Recognition of Spore-associated protein A by a helical minibinder

A glutamate on a strand of Spore-associated protein A, from Nocardiopsaceae, places a negative charge in a site made largely of tyrosines, small residues and accessible backbone. This protein is the target of a 66-residue minibinder in which a loop joins two helices. All structures and effects described here are computed, with each verdict resting on a prediction of the interface and none on an experiment.

Target sequence: MFQNIGRTLARAGAALALTAATLFALSAPASAHTLDQAARASAGCAWISGSYSTLHSSPVTTAGGATYGRVYLLWSSTYGQNCVVTLKTGSTHGTPTYTRASLYLQNGSGAHETGDYSHYAAASRAAAGVCVRYSGAIRGTTGTLATGGRSNWANCS

Starting binder: QDLKKLFKKIIKEIKKEVKEQVKNDEIMGGLSPKEHEKKVLEKQVQRFIDMNKLTKEETKLFKKLA

This is the structural model for those sequences.
């Protein structure tokens, strides 16, 4: 156990060195992708390298049908994680309002991120081989709550 | 004892890297610098736990030391 942790921690040290190389990568990209920025951001999914896929996404809408953003369920095999990203768009983008990203694992684990955020919220957790569901919320500038997500368990592999 | 010392060393390195990461990070907005740094630390700690498959007891110790 402890010897495996030591070898694993040495690889984690190498991952931290790759994190320093992330500063190099951040200086290189010319295009800004709001979802990709949240996926890569240290305050977001923190997935500084590797590919990822979008497993599902949903509009974040009010009961009246207004759309304040979109919530995404992402997967990274590099980090063994799902991440939920709630991206704000339109009139709510750039103004700090209640923003929530929630990942639920059927094994009872999960991750939540909430706050009065201007751009996005993101929550990630190890989820390989575990069914998940996800949700997100954005409060508008007038106080109306929008929600989105998927209530059914899926993506179990 | 040796595990605790190892975890403290790793956490010290994570905290050092977090300070560098927040300089260039795309923030969620609406956070003070201290709140932003705390959020990044929490995510880096959880990523380490996930990537290294720490046991429940190891996770409890690691989070306590962070």
């Amino acid at each position: 156990m402890f010897q495996n942790i030591g070898r694993t921690l040495a690889r984690a040290g190498a991952a931290l060195a790759l994190t320093a190389a992330t500063l190099f990568a951040l200086s290189a990209p010319a295009s800004a992708h709001t979802l990709d920025q949240a996926a890569r951001a240290s305050a977001g999914c923190a997935w500084i390298s590797g590919s990822y896929s979008t497993l599902h996404s949903s509009p974040v809408t009010t009961a009246g049908g207004a759309t304040y953003g979109r919530v995404y369920l992402l997967w990274s095999s590099t980090y063994g994680q799902n991440c939920v990203v709630t991206l704000k768009t339109g009139s709510t983008h750039g103004t700090p309002t209640y923003t929530r990203a929630s990942l639920y694992l059927q094994n009872g684990s999960g991750a939540h991120e909430t706050g009065d955020y201007s751009h996005y919220a993101a929550a990630s957790r190890a989820a390989a081989g575990v069914c998940v569901r996800y949700s997100g919320a954005i409060r508008g500038t007038t106080g109306t709550l929008a929600t989105g997500g998927r209530s059914n368990w899926a993506n179990c592999s | 004892q040796d595990l605790k010392k190892l975890f403290k060393k790793i956490i010290k390195e994570i905290k050092k890297e977090v300070k560098e990461q927040v300089k260039n990070d795309e923030i969620m907005g609406g956070l003070s610098p201290k709140e932003h740094e705390k959020k990044v630390l929490e995510k880096q700690v959880q990523r380490f736990i996930d990537m290294n498959k720490l046991t429940k007891e190891e996770t409890k110790l690691f989070k306590k030391l962070a």

At the start, that glutamate, Glu113, forms salt bridges with Lys39 and Lys43 in the binder's second helix. The binder's loop lies across target residues Ala41 to Ala43 and Tyr117 to Tyr120. Each step is compared with the template, meaning the best design so far.

The first step is D25S, and its predicted effect is negative. In the binder's loop, Asp25 rests on the target's Ala41 and Ser42 and hydrogen-bonds to the backbone of Ser42 and Ala43. The serine variant cannot be placed reliably on the target, perhaps because a short, neutral side chain is a poor substitute for the carboxylate.

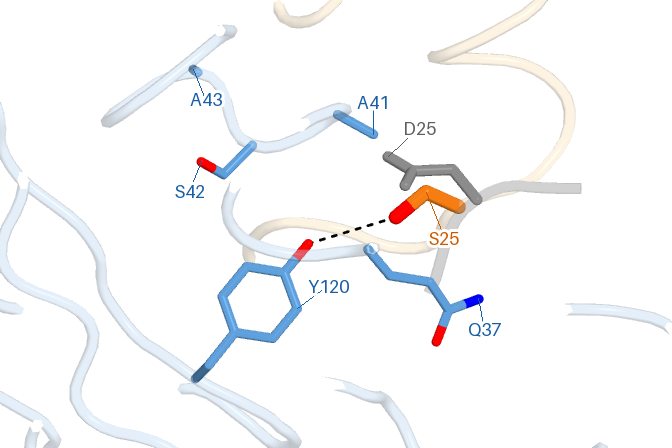
D25S near target Ala41, Ser42 and Ala43, with the old side chain gray, the new one orange and target residues blue. Only one of the repeated predictions is pictured each time, with dashes for its possible hydrogen bonds; the text follows the consensus of the predictions, so the two can differ.

D2S+G30T is predicted to be deleterious. The binder's Asp2 has no lasting target contact, and its Gly30 only grazes the target's Asp116 and Ser118. No dependable binding arrangement emerges for the variant, and these sparse contacts do not explain why.

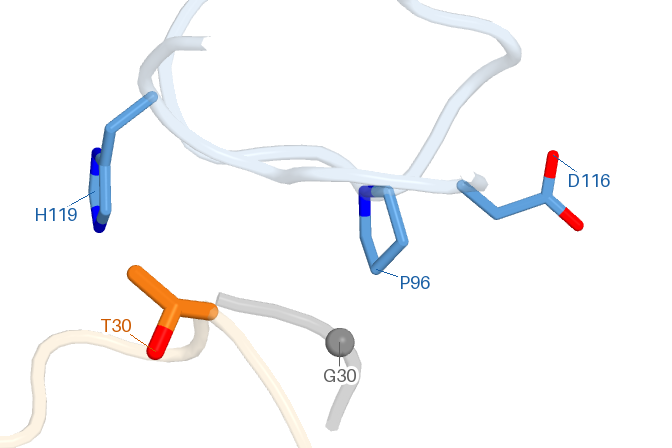
G30T near target Pro96, Asp116 and His119, with the variant laid onto the template's pose.

With F48A+D50E, the predicted effect is neutral. Binder position 48 has no steady partner before or after. Glu50 keeps the hydrogen bonds that Asp50 makes to the target's Gln81 and Ala126 backbone, and adds a salt bridge to the target's Arg125. Contacts elsewhere are both gained and lost, and the starting design remains the template.

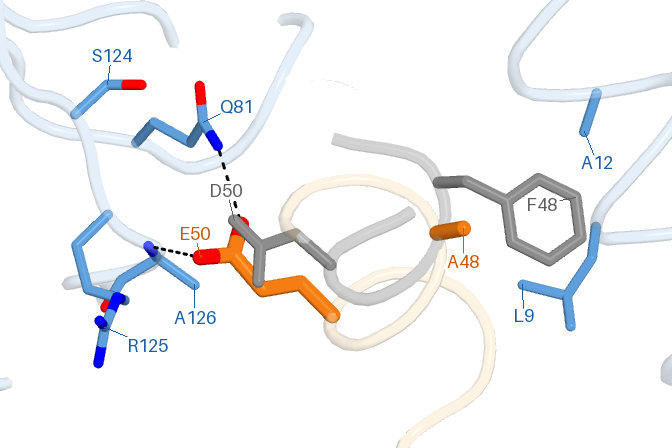
F48A+D50E with target Gln81, Arg125 and Ala126.

I14H+E17A has a negative predicted effect. Neither original residue, both in the binder's first helix, steadily touches the target, yet the variant's placement becomes uncertain. The contacts offer no explanation.

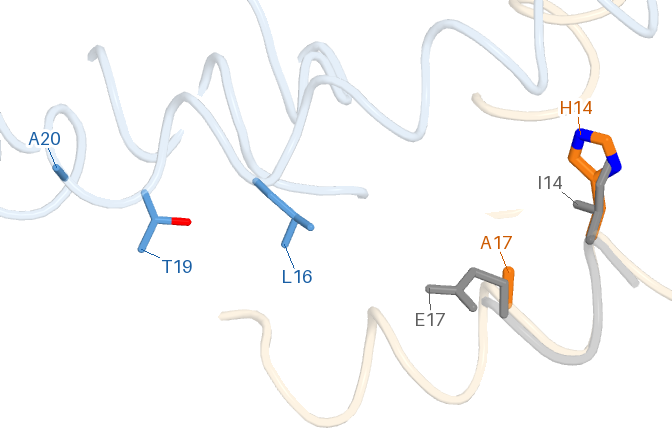
I14H+E17A beside target Leu16, Thr19 and Ala20.

E17Y+K43Y+M51F is predicted to be strongly deleterious, leaving no reliable model of the complex. The binder's Lys43 pairs with the target's Glu113 and hydrogen-bonds to the target backbone at Ala43, Gly44 and Ala122. Tyrosine cannot mimic an ammonium group that donates in several directions. That is a plausible cause, though the step also replaces the binder's Glu17, which lacks a partner, and Met51, which leans on target Tyr79.

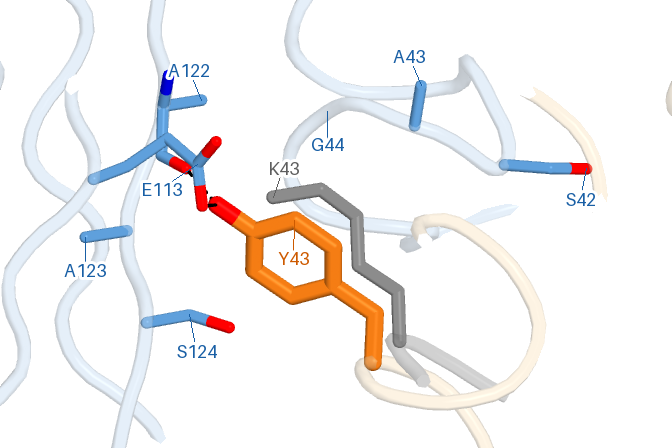
K43Y among target Ala43, Gly44, Glu113 and Ala122.

E26Q is predicted to be neutral and is not kept. This binder residue hydrogen-bonds to the target's Tyr120 through its backbone, which glutamine does too, even though the binder shifts. The side-chain charge appears to matter little.

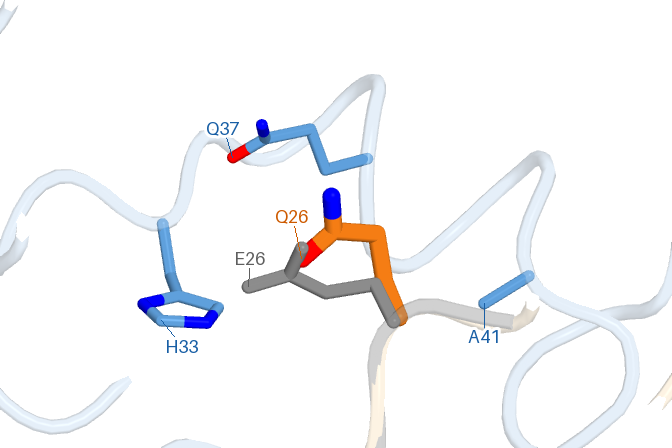
E26Q near target His33, Gln37 and Ala41.

For L6F+K39F, the predicted effect is strongly negative. The binder's Leu6 has no steady contact, whereas its Lys39 lies against the target's Glu113 in a salt bridge. The variant has no dependable placement. A nonpolar ring may be unwelcome beside the carboxylate, but the two mutations are not separated.

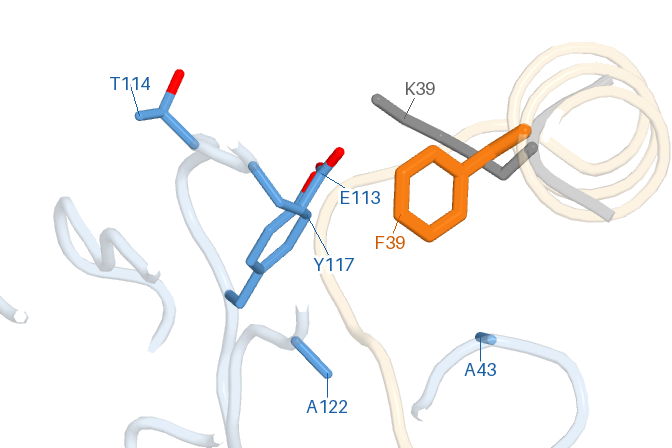
K39F beside target Glu113 and Tyr117.

K43S+F48M is likewise predicted to be strongly deleterious, and the complex again becomes uncertain. Since the binder's Phe48 has no regular partner, suspicion falls on the loss of its Lys43. Serine is uncharged and probably too short to reach the target backbone that lysine engages.

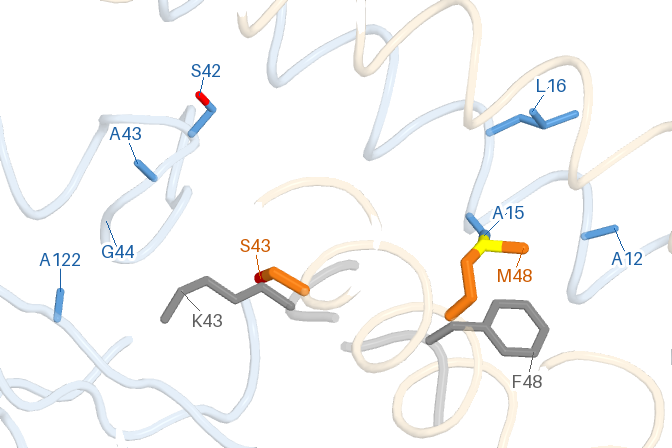
K43S+F48M with target Leu16, Ala43, Gly44 and Ala122.

D25E+M28R+G30T has a positive predicted effect and becomes the template. In the binder's loop, Arg28 retains methionine's packing against the target's Ala43, Tyr117 and Tyr120, gives up backbone hydrogen bonds to Ser118 and His119, and forms a salt bridge with Glu113. Arginine plausibly suits a spot that combines aromatic rings with an acid. Binder Glu25 now bonds to both the side chain and backbone of target Ser42, and binder Thr30 settles on target Pro96.

The binder also shifts, so that its Lys39 leaves Glu113 and its Glu26 gains a backbone hydrogen bond with target Ala30. Credit belongs to the three mutations together, and G30T has already appeared in a deleterious pair.

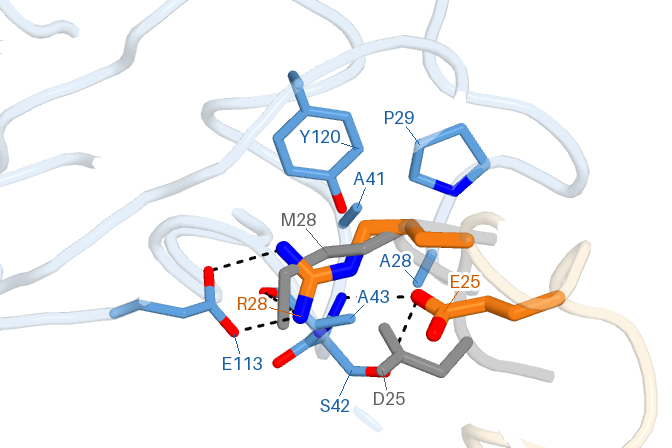
M28R and D25E with target Ser42, Ala43, Glu113 and Tyr120.

E25D+R28F is predicted to be deleterious. The binder's Phe28 still meets the target's Ala43 and Tyr117, but loses Tyr120 and the salt bridge to Glu113. Its shorter Asp25 hardly reaches target Ser42. The binder moves and its Lys39 returns to Glu113, apparently without making up for the loop's lost polar contacts.

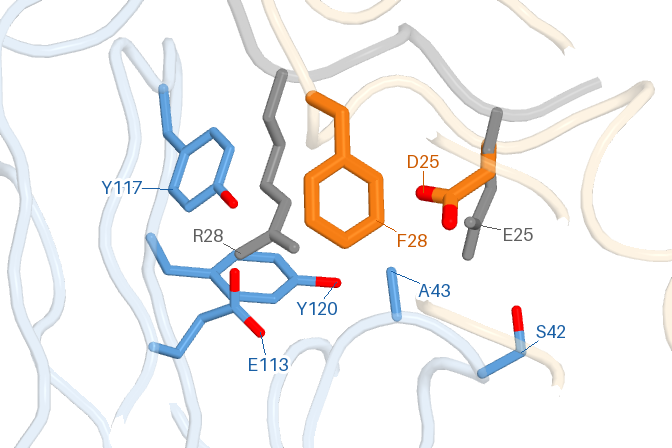
E25D+R28F near target Ser42, Glu113 and Tyr117, with the old binder laid onto the new pose.

E17K+N24G is predicted to be beneficial, and both mutations are carried forward. In the template, binder Glu17 lies against the target's Thr19 and Leu23, while its replacement has no steady contact. Binder position 24 only brushes target Ala30 as either residue. These contacts do not account for the gain.

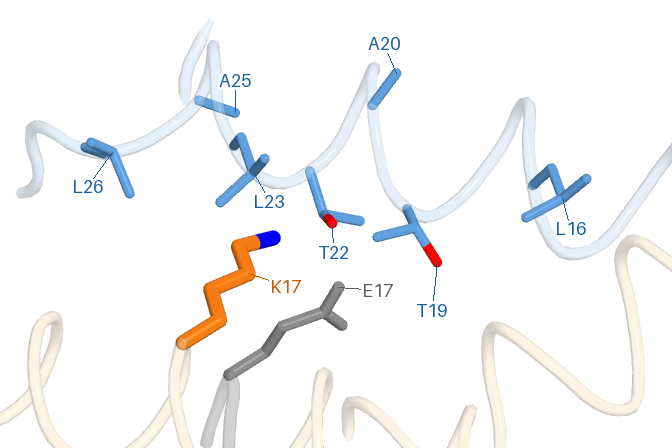
E17K near target Thr19 and Leu23.

The predicted effect of E25H+K53F is strongly negative. At binder position 25, a hydrogen bond to the target's Ser42 gives way to packing on Ala41. At position 53, a backbone hydrogen bond to the target's Arg11 disappears. The binder shifts, and its Glu26 lets go of target Ala30 and Ser31. The result fits a preference for a carboxylate at 25, although either mutation could contribute.

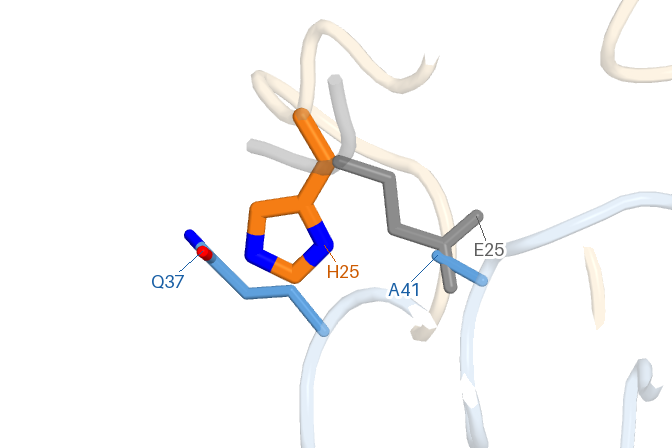
E25H near target Gln37 and Ala41, with the old binder laid onto the new pose.

R28N+R47K+D50N is predicted to be deleterious. The binder's Asn28 hydrogen-bonds to the target backbone from Ser118 to Tyr120 but has no charge to offer Glu113. Its Lys47 loses arginine's bond to the target's Ala46 backbone and its packing on Tyr79. Its Asn50 loses aspartate's salt bridge to target Arg125 and its hold on Ala126. Even conservative exchanges can thus erase contacts, though the cost of each is unknown.

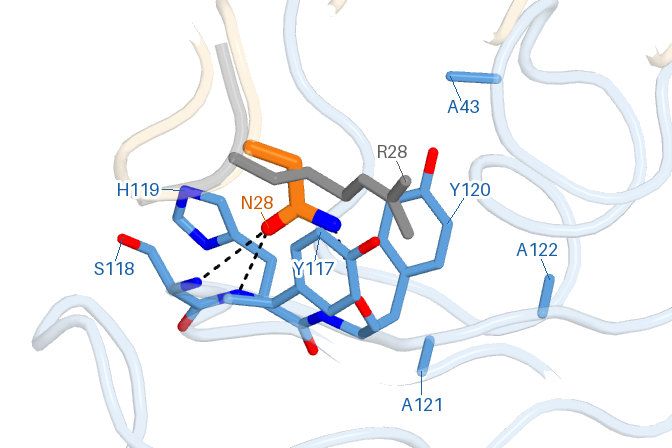
R28N beside target Tyr117, Ser118, His119 and Tyr120.

K43F+K53M is predicted to be strongly deleterious, and the variant finds no trustworthy position on the target. In the template, binder Lys43 bonds to the target backbone at Ala43, Gly44 and Ala122 and pairs with target Glu113, while binder Lys53 bonds through its own backbone to target Arg11. A phenylalanine side chain offers neither a charge nor a hydrogen-bond donor. As with the tyrosine and serine variants, the loss of Lys43 is the likely cause, although it is never tested alone.

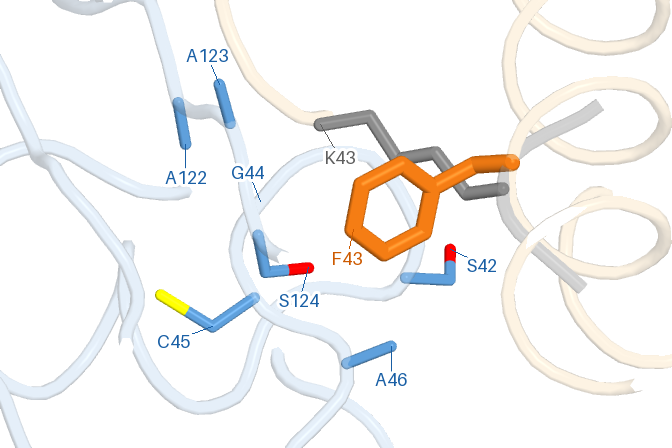
K43F near target Ser42, Gly44 and Ala122, with the variant laid onto the template's pose.

H36Q has a positive predicted effect and joins the template. His36, in the binder's second helix, scarcely meets the target's Ala43, whereas glutamine packs against it. This single mutation suggests that a flexible amide fits there better than a ring. The binder's Lys43 loses its salt bridge to target Glu113 despite the improvement, hinting that its hydrogen bonds to the target backbone are its more important role.

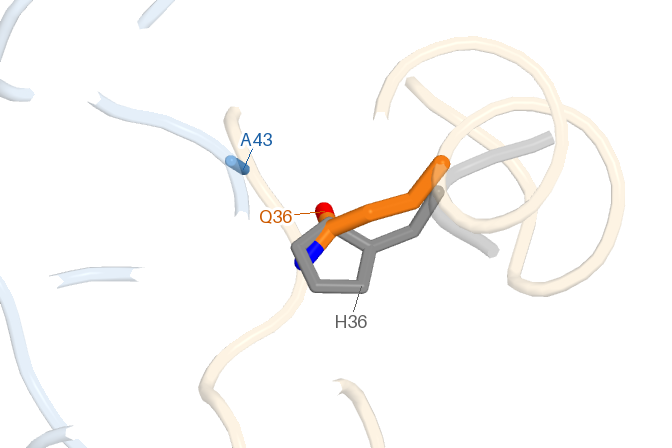
H36Q beside target Ala43.

I14L+L31D is predicted to be beneficial and is also kept. Binder position 14 remains without a steady contact, and Asp31 largely gives up leucine's packing on the target's Tyr117. The binder's Arg28 now hydrogen-bonds to Tyr117 in place of target Tyr120, and its Lys43 regains the salt bridge to Glu113. The benefit may come from this rearranged polar network, but it cannot be assigned to either mutation alone.

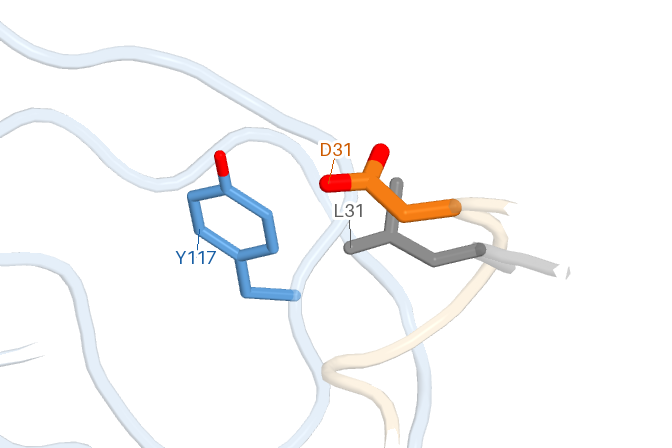
L31D beside target Tyr117.

For F7G+G29I, the predicted effect is strongly negative, and the variant cannot be placed with confidence. The binder's Gly29 sits lightly against the target's Pro96 and Asp116 to Ser118, where a branched side chain may lack room. The binder's Phe7 has no steady target contact, but glycine there could destabilize the first helix.

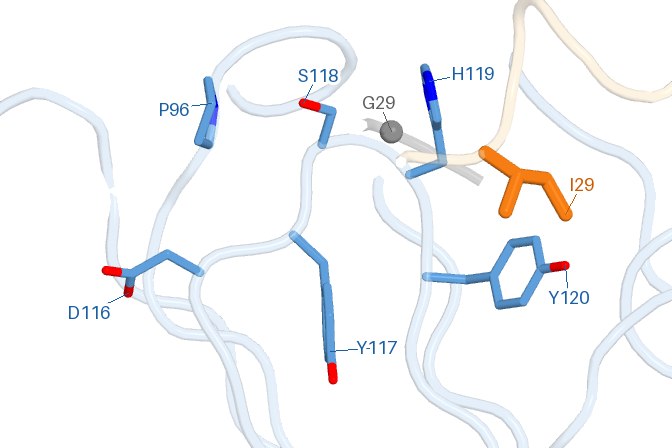
G29I near target Pro96, Asp116, Tyr117 and Ser118.

The best design overall is the template reached with I14L+L31D. It carries I14L+E17K+N24G+D25E+M28R+G30T+L31D+H36Q, whose combined predicted effect relative to the start is strongly positive, and its interface is modelled with confidence.

Final binder: QDLKKLFKKIIKELKKKVKEQVKGEEIRGTDSPKEQEKKVLEKQVQRFIDMNKLTKEETKLFKKLA

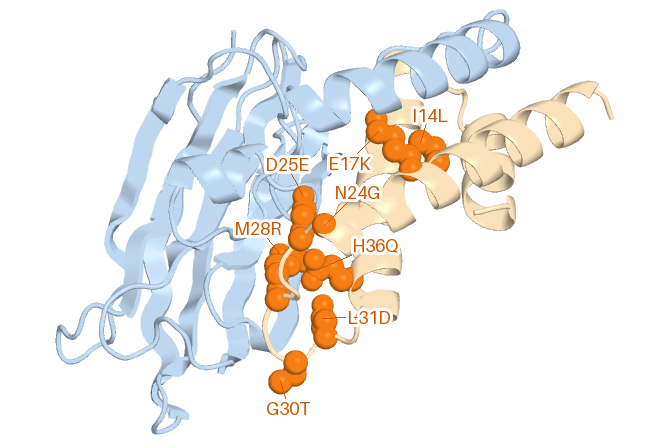
The final complex, with the target pale blue, the binder pale orange and side chains that differ from the start as orange spheres.

The predictions favor a binder that meets the target's Glu113 with long, positively charged side chains that also do other work. Arginine at binder position 28 packs against target Ala43, Tyr117 and Tyr120, and lysine at 43 bonds to the target backbone at Ala43, Gly44 and Ala122. Around them, the favored binder has glutamate at 25 for the target's Ser42 and glutamine at 36 for its Ala43. Further along the second helix, it keeps arginine at 47 for target Ala46 and Tyr79, and an acid at 50 for target Arg125 and Ala126.

The predictions disfavor serine or histidine at binder position 25, phenylalanine or asparagine in place of Arg28, a bulky replacement for Gly29, phenylalanine at 39 and, most consistently, aromatic residues or serine in place of Lys43. Most of these preferences are inferred from combined mutations, and only those for aspartate over serine at 25 and glutamine over histidine at 36 rest on single changes.